# Fitting a nanobody to a folate-pathway pyrophosphokinase

How does a binder cover exposed hydrophobic side chains without stranding the charged groups between them? That is the problem at this site on 2-amino-4-hydroxy-6-hydroxymethyldihydropteridine pyrophosphokinase from Rikenellaceae, where leucines and prolines share surface loops with histidines, arginines and a glutamate.

Target sequence: MRVALLTGSNAPDRETILQRTAALLVERIGRLVAHSAICTSSAWGFRSERDFANQALLLETELEPEQVLDEALAVEQIVGRDREAESRERELTGERYASRVVDVDIILCEDRVISTPRLRVPHPLMHEREFVLRPLCEIMAAERHPLLGRTIEELYNALKTNAQKI

Starting nanobody: QVQLQESGGGLVQAGGSLRLSCAASRSLSSFYLMNWYRQPPGMQRELVATIFSGGSTYYADSVKGRFTISRDRARNTVYLQMNSLKPEDTGVYYCNAITDADGTLGIDEYWGQGTQVTVSS

Backbone model:
Amino acid sequence: MRVALLTGSNAPDRETILQRTAALLVERIGRLVAHSAICTSSAWGFRSERDFANQALLLETELEPEQVLDEALAVEQIVGRDREAESRERELTGERYASRVVDVDIILCEDRVISTPRLRVPHPLMHEREFVLRPLCEIMAAERHPLLGRTIEELYNALKTNAQKI
Amino acid sequence: QVQLQESGGGLVQAGGSLRLSCAASRSLSSFYLMNWYRQPPGMQRELVATIFSGGSTYYADSVKGRFTISRDRARNTVYLQMNSLKPEDTGVYYCNAITDADGTLGIDEYWGQGTQVTVSS
Repeated sequence: MRVALLTGSNAPDRETILQRTAALLVERIGRLVAHSAICTSSAWGFRSERDFANQALLLETELEPEQVLDEALAVEQIVGRDREAESRERELTGERYASRVVDVDIILCEDRVISTPRLRVPHPLMHEREFVLRPLCEIMAAERHPLLGRTIEELYNALKTNAQKI
Repeated sequence: QVQLQESGGGLVQAGGSLRLSCAASRSLSSFYLMNWYRQPPGMQRELVATIFSGGSTYYADSVKGRFTISRDRARNTVYLQMNSLKPEDTGVYYCNAITDADGTLGIDEYWGQGTQVTVSS
């Protein structure tokens, strides 16, 4: 099964964090099929207080979707624990932001529609976020959204047109 | 917080129709999407229909052509019109709404308490 993941970090060392996160995801979940560049983005609908970086990954896995979620959460904790062990960064992770250093989100699992208490696929907000659609276009532009029936590229272009309207 | 209240469930003969309503405690424009789910006896919840904020809709294959999701923004209500009902449509129907939690990919999810639909043969 092919799974599309999005990684994100707003830490000062966010590029290094995303590179390590990608390596752990490949080791634990499955073979890397494609990846996007690491892209800087702003939170949709808010003025960013700090920069985010995001990367899209397409993996081939033998895991079931909830097992992929378990491994993604494990990777988030590993990366967060390693940062705390290095301790020089403690004041930079402030209490307001202390939930985690990196986010790993499951965006798509091929054409599957999943709605369990733990997992929503396609991710319900994916079509509303440039920081999701832009990196996904680099690796899967022609793939269709299983609920909306439009390609990733069509969704991205529609979002850009609305955001650039004067 | 958001409250969702379903109504319109009941007992109906096979081939009949029902209209479910889901009243929301705030404007529908604050939701990215709203869903109808159902839980058949002894089974897990399954997605039935979705309406997105832009008006696009999705239907599970088992209900396509028989069910219609719609909304009334003035009444803050989402509907499920269920036609040509079958015994297999029996279950508890839940309204569900999704909002943005953090401006990124975090979501807040709200559920109604459910309304029973029973289709007799």

All structures and binding effects here are computed, not measured. Numbering runs sequentially along each chain rather than by an antibody scheme. Each candidate is made by editing the incumbent, the best design so far.

## CDR1 and the target's central loop

The first candidate carries Y32F and L33Q. In the starting binder, Y32 lies against target L125 and E128 and hydrogen-bonds to R129, while L33 rests on target P124. There is reason to expect that the pair makes binding stronger, and it becomes the incumbent. F32 keeps the packing without the hydrogen bond, and Q33 only grazes P124. The tyrosine hydroxyl seems dispensable, though these contacts do not explain the gain.

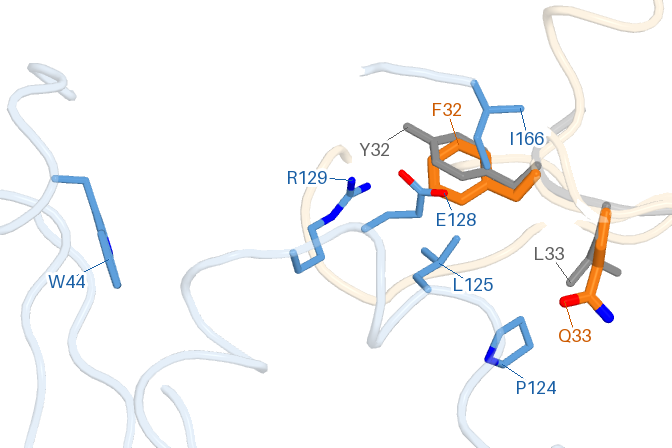
Y32F and L33Q, with old side chains gray, new ones orange, and target residues, including P124, L125, E128 and R129, blue. In every panel, a dashed line is a polar contact in that particular model; the text goes by what most predictions agree on, which may be fewer bonds.

## CDR2 and CDR3

F52W enlarges a CDR2 ring seated against target H127, L147 and L148, while G103Y replaces a CDR3 glycine that skims target R129 and F131. With these edits, predicted affinity falls sharply. No reliable pose emerges, so there are no new contacts to read. Either larger ring might crowd the interface.

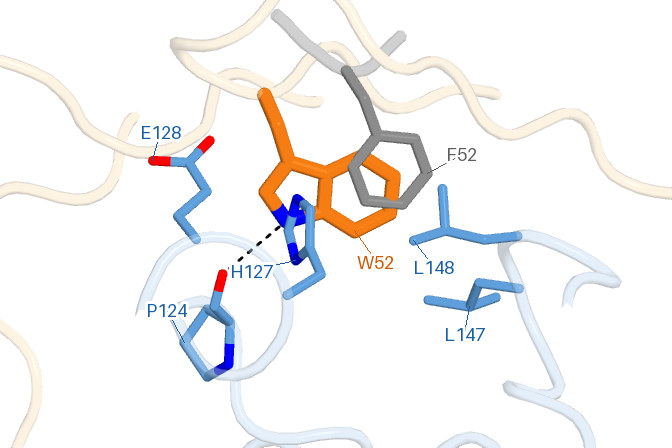
F52W beside target H127, L147 and L148.

Next come L105I and I107F in CDR3. Binder L105 nestles among target D105, H123, F131 and V132, with a backbone hydrogen bond to H123, and binder I107 leans on target L125. Modelled affinity stands far below that of the incumbent. The binder cannot be placed with confidence; branching nearer the backbone at 105 or extra bulk at 107 could be responsible.

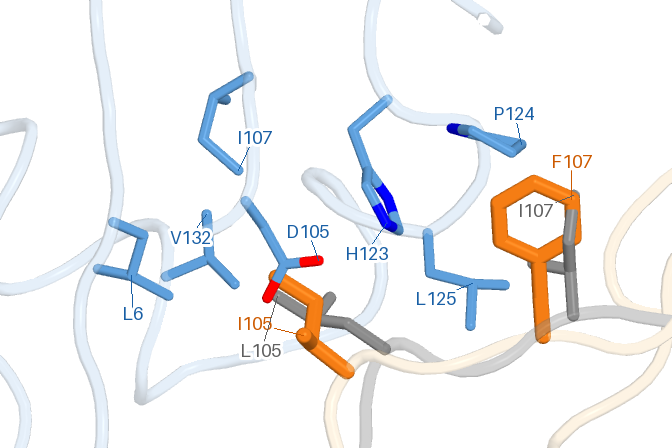
Binder edits L105I and I107F near target D105, H123, L125 and V132.

S53N and G54D in CDR2 arrive with A101S in CDR3. Of the original residues, only S53 has a steady partner, hydrogen-bonding to target E128. Relative to the incumbent, this is predicted to be a better binder, and all three edits are kept. Neither N53 nor S101 holds a contact, D54 just reaches target R150, and binder D100 now meets target L125. An acid near that arginine plausibly helps, but its contribution is not isolated.

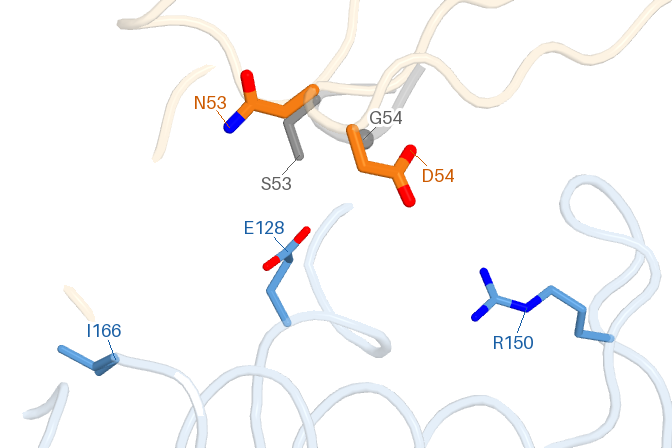
S53N and G54D with target E128 and R150.

## Around target E128 and R129

F32S removes the ring lying on target L125 and E128, and G106T replaces a CDR3 glycine that brushes L125. Computed binding improves, making this the incumbent. S32 hydrogen-bonds to E128, while T106 still only brushes L125. Binder I107 shifts from L125 to target H123, and binder D100 leaves L125 and sits near the like charge of E128. A small hydroxyl may suit the glutamate better than a ring does, although the changes in CDR3 could matter too.

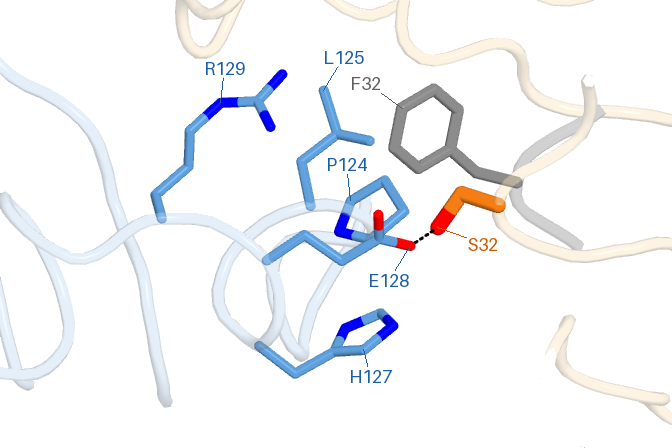
F32S among target L125, H127, E128 and R129.

Another candidate combines S32N, D102N and G103N. Binder S32 bonds to target E128, D102 lightly touches target R47, and the G103 backbone hydrogen-bonds to target R129. These edits can be expected to weaken binding. N32 retains the E128 bond and adds packing on target L125, but N102 has no steady partner and N103 loses the backbone bond. Binder I107 also slides from target R120 and H123 to L125. Glycine may allow a loop shape that asparagine disfavors.

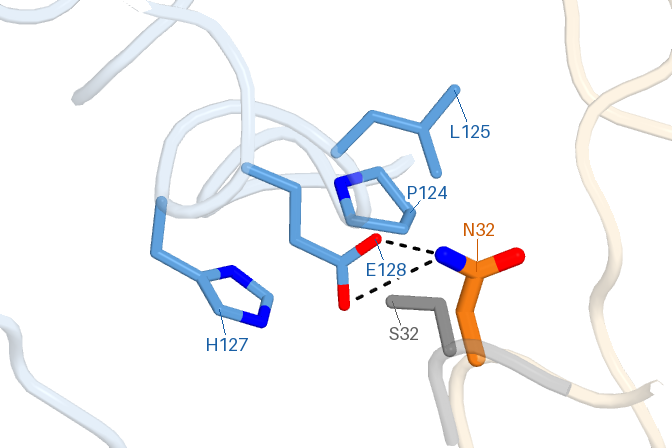
S32N near target P124, L125, H127 and E128.

G103E replaces that same R129-bonded glycine, and I107G strips away a binder side chain spanning target R120, H123 and P124. So modified, the binder drops steeply in predicted affinity. E103 forms no salt bridge and loses the backbone bond, while G107 scarcely reaches target L125. New hydrogen bonds, from binder S32 to target H127 and from the binder's D102 backbone to R129, apparently cannot cover the losses.

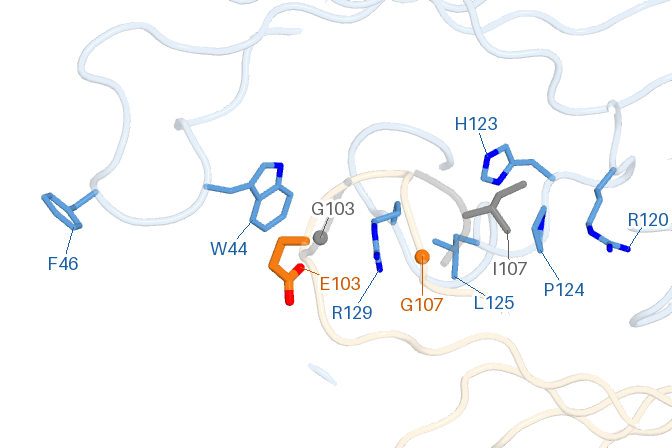
Binder edits G103E and I107G with target R120, H123, P124 and R129.

## CDR1 and the pocket by target F131

S32R replaces the serine bonded to target E128, and L105F enlarges the leucine enclosed by target D105, H123, L125, F131 and V132. Computed affinity lands well below the incumbent's. Yet R32 makes a salt bridge with E128, and F105 keeps the leucine's contacts while reaching target I107 and R129. The contacts alone do not account for this; perhaps the ring strains the pocket, or the arginine is costly to immobilize.

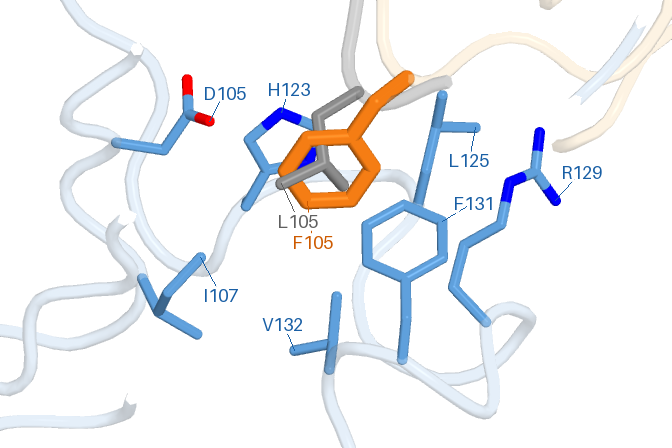
Binder edit L105F among target D105, I107, H123, F131 and V132.

S32Y and L105M revisit the E128 partner and the pocket leucine, joined by Y58N, which removes a CDR2 ring resting on target L147. Against the incumbent, they make a much poorer binder in the model. Y32 recovers its original contacts, and N58 stays on L147 and hydrogen-bonds to its backbone. M105 occupies the pocket but loses target L125, and binder I98 comes off target P124. Methionine may fit less snugly than leucine, but any of the three could be at fault.

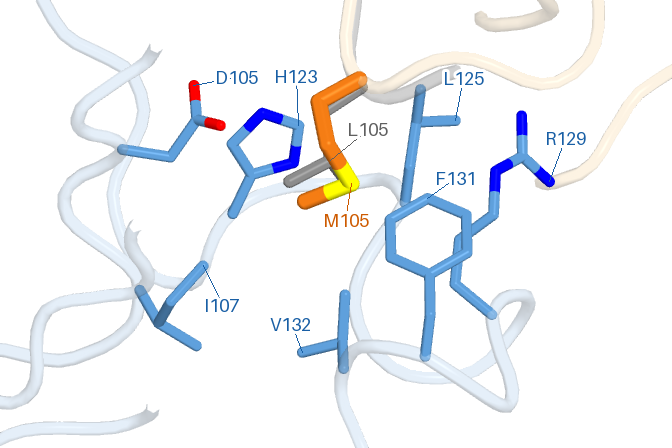
Binder edit L105M with target H123, L125, F131 and V132.

## CDR2 and the salt bridge to target R129

Y58H changes the ring on target L147, and D100E lengthens the CDR3 acid that pairs with target R129 close to E128. Predicted binding is reduced. H58 keeps L147 and bonds to its backbone, while E100 preserves the salt bridge and lies against target L125 and R129. Binder I107, however, trades target R120 and H123 for L125, suggesting that the longer acid may nudge CDR3 out of place.

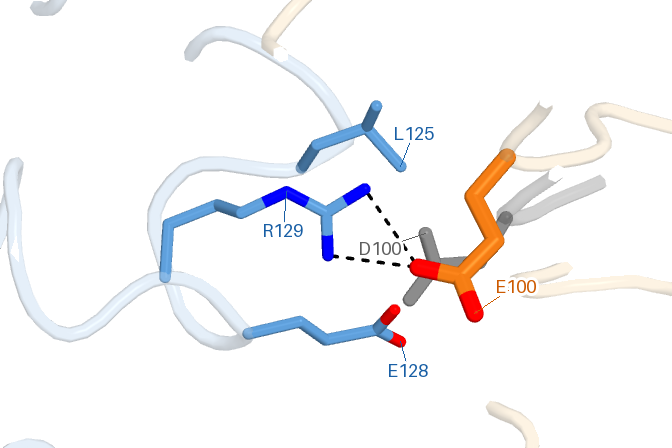
D100E beside target L125, E128 and R129.

D100T removes that acid, while S56F replaces a CDR2 serine at the fringe of target L148 and R150. There is reason to expect much weaker binding. F56 settles onto L148, but T100 makes only glancing contact with target E128 and R129. Losing the salt bridge probably outweighs both the added packing and any relief from repulsion by E128.

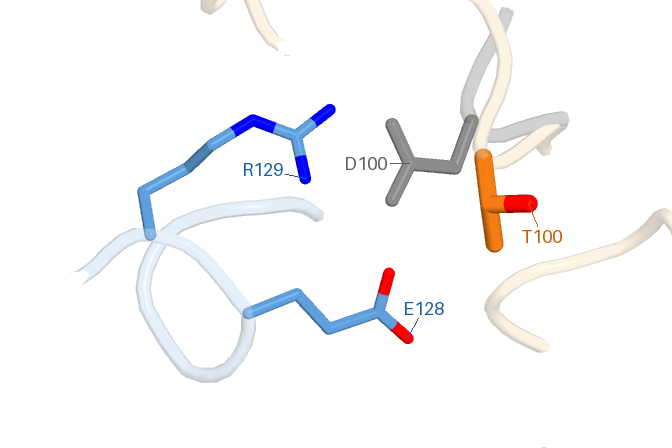
D100T with target E128 and R129.

## CDR1 and CDR3 along the central loop

S32K replaces the hydroxyl bonded to target E128, and L105F again replaces the leucine seated by target F131 and V132. The binder's modelled affinity falls. K32 forms a salt bridge with E128 and F105 makes the same wider contacts as before, but binder G103 loses its bond to target R129 and binder I107 leaves target H123. The setback is smaller than with S32R and L105F, so lysine appears better tolerated than arginine in this background.

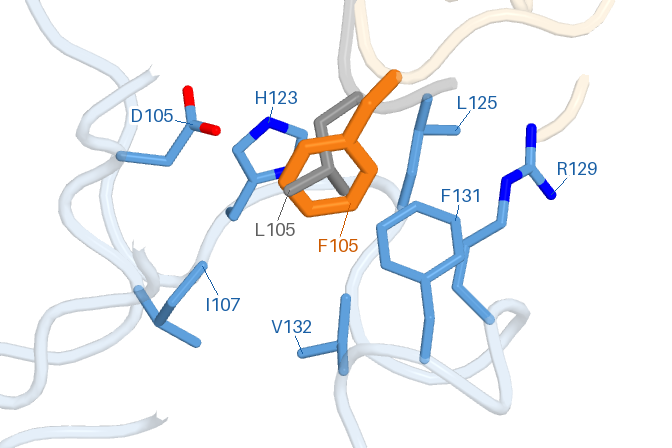
Binder edit L105F near target H123, L125, R129 and F131.

S32G, Q33Y and I98F come together. In the incumbent, S32 bonds to target E128, Q33 hydrogen-bonds to the backbone of target P124, and I98 of CDR3 rests on that proline. Predicted affinity ends up far beneath the incumbent's. The pose is too uncertain to interpret, though two new aromatic rings beside one proline could well be too much.

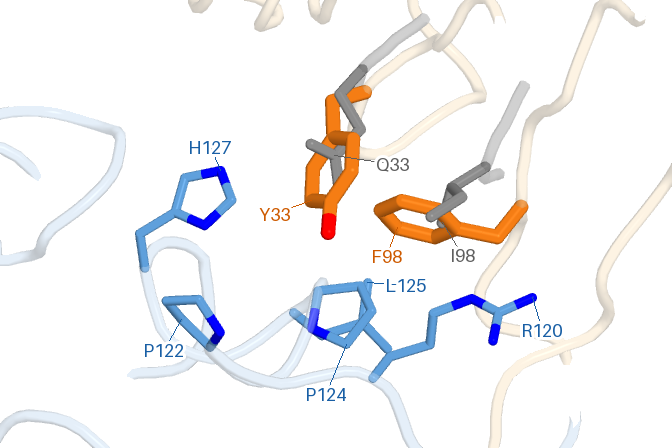
Q33Y and I98F around target P122, P124 and L125.

L105S and I107K put polar groups in place of the binder's pocket leucine and its isoleucine over target R120, H123 and P124. Relative to the incumbent, the result is predicted to be a far poorer binder. It adopts a different pose, with S105 grazing target N10 and K107 engaging target D103 and forming a salt bridge with target D105. Those hydrophobic side chains likely help hold the original orientation.

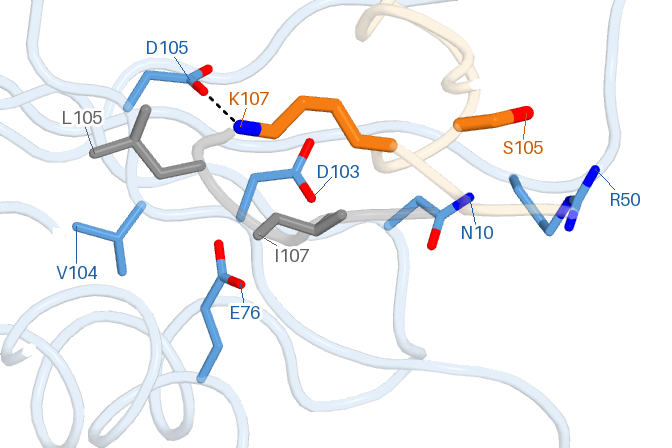
Binder edits L105S and I107K, with the old binder laid onto the new pose, near target N10, D103 and D105.

S32N is paired with D102T, changing the binder's partner for target E128 and the acid that skims target R47. Binding, as computed, is reduced. N32 again bonds to E128 and lies on target L125, while T102 only grazes target R129. The contacts offer no clear cause. Both candidates with N32 lose ground, which casts suspicion on it without isolating it.

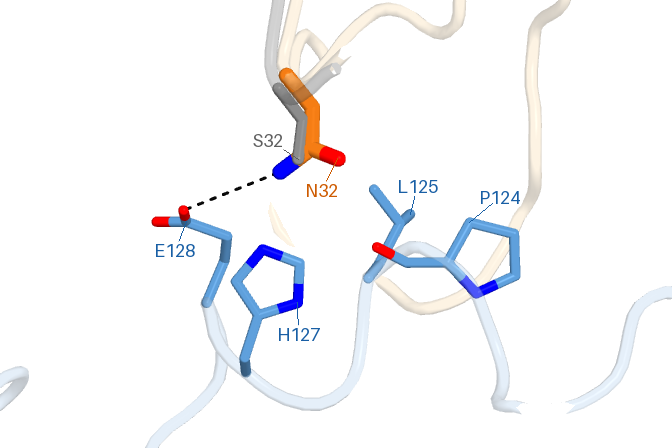
S32N beside target L125, H127 and E128.

## The whole interface

The best design is the incumbent established by F32S and G106T. It differs from the start by Y32S, L33Q, S53N, G54D, A101S and G106T, and is predicted to bind far better, with a confidently modelled interface.

Final sequence: QVQLQESGGGLVQAGGSLRLSCAASRSLSSFSQMNWYRQPPGMQRELVATIFNDGSTYYADSVKGRFTISRDRARNTVYLQMNSLKPEDTGVYYCNAITDSDGTLTIDEYWGQGTQVTVSS

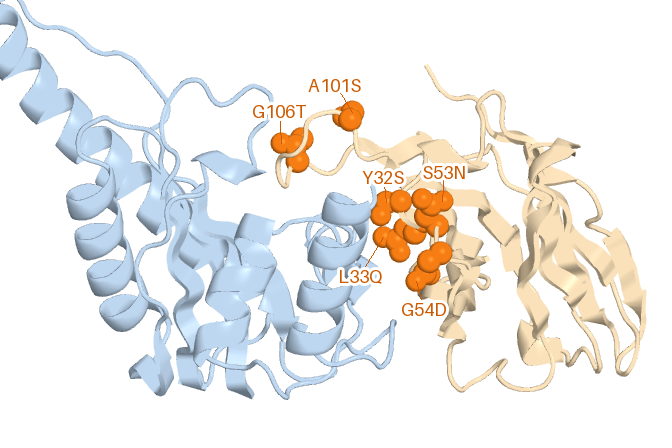
The final complex, with the target pale blue, the binder pale orange, and side chains that differ from the start as orange spheres.

Because the edits came in groups, preferences at single positions remain inferences. The predictions favor an aliphatic core in CDR3: binder L105 in the pocket by target H123, F131 and V132, with binder I107 and I98 over target P124. They also favor holding target R129 with a short acid at binder position 100 and with the backbones of binder G103 and T104.

Around that core, they favor modest polar side chains: binder S32 for target E128, Q33 for the backbone of target P124, and D54, which in the final model forms a salt bridge with target R150. The binder's aromatic F52 and Y58 cover the patch around target L147, its framework Y37 bonds to target S115 and R120, and its E109 pairs with R120.

The predictions argue against larger rings in the core, replacing the binder's L105 or G103, and giving up its hydrophobic side chain at 107 or its charge at 100. An added salt bridge or broader packing does not by itself improve predicted binding here.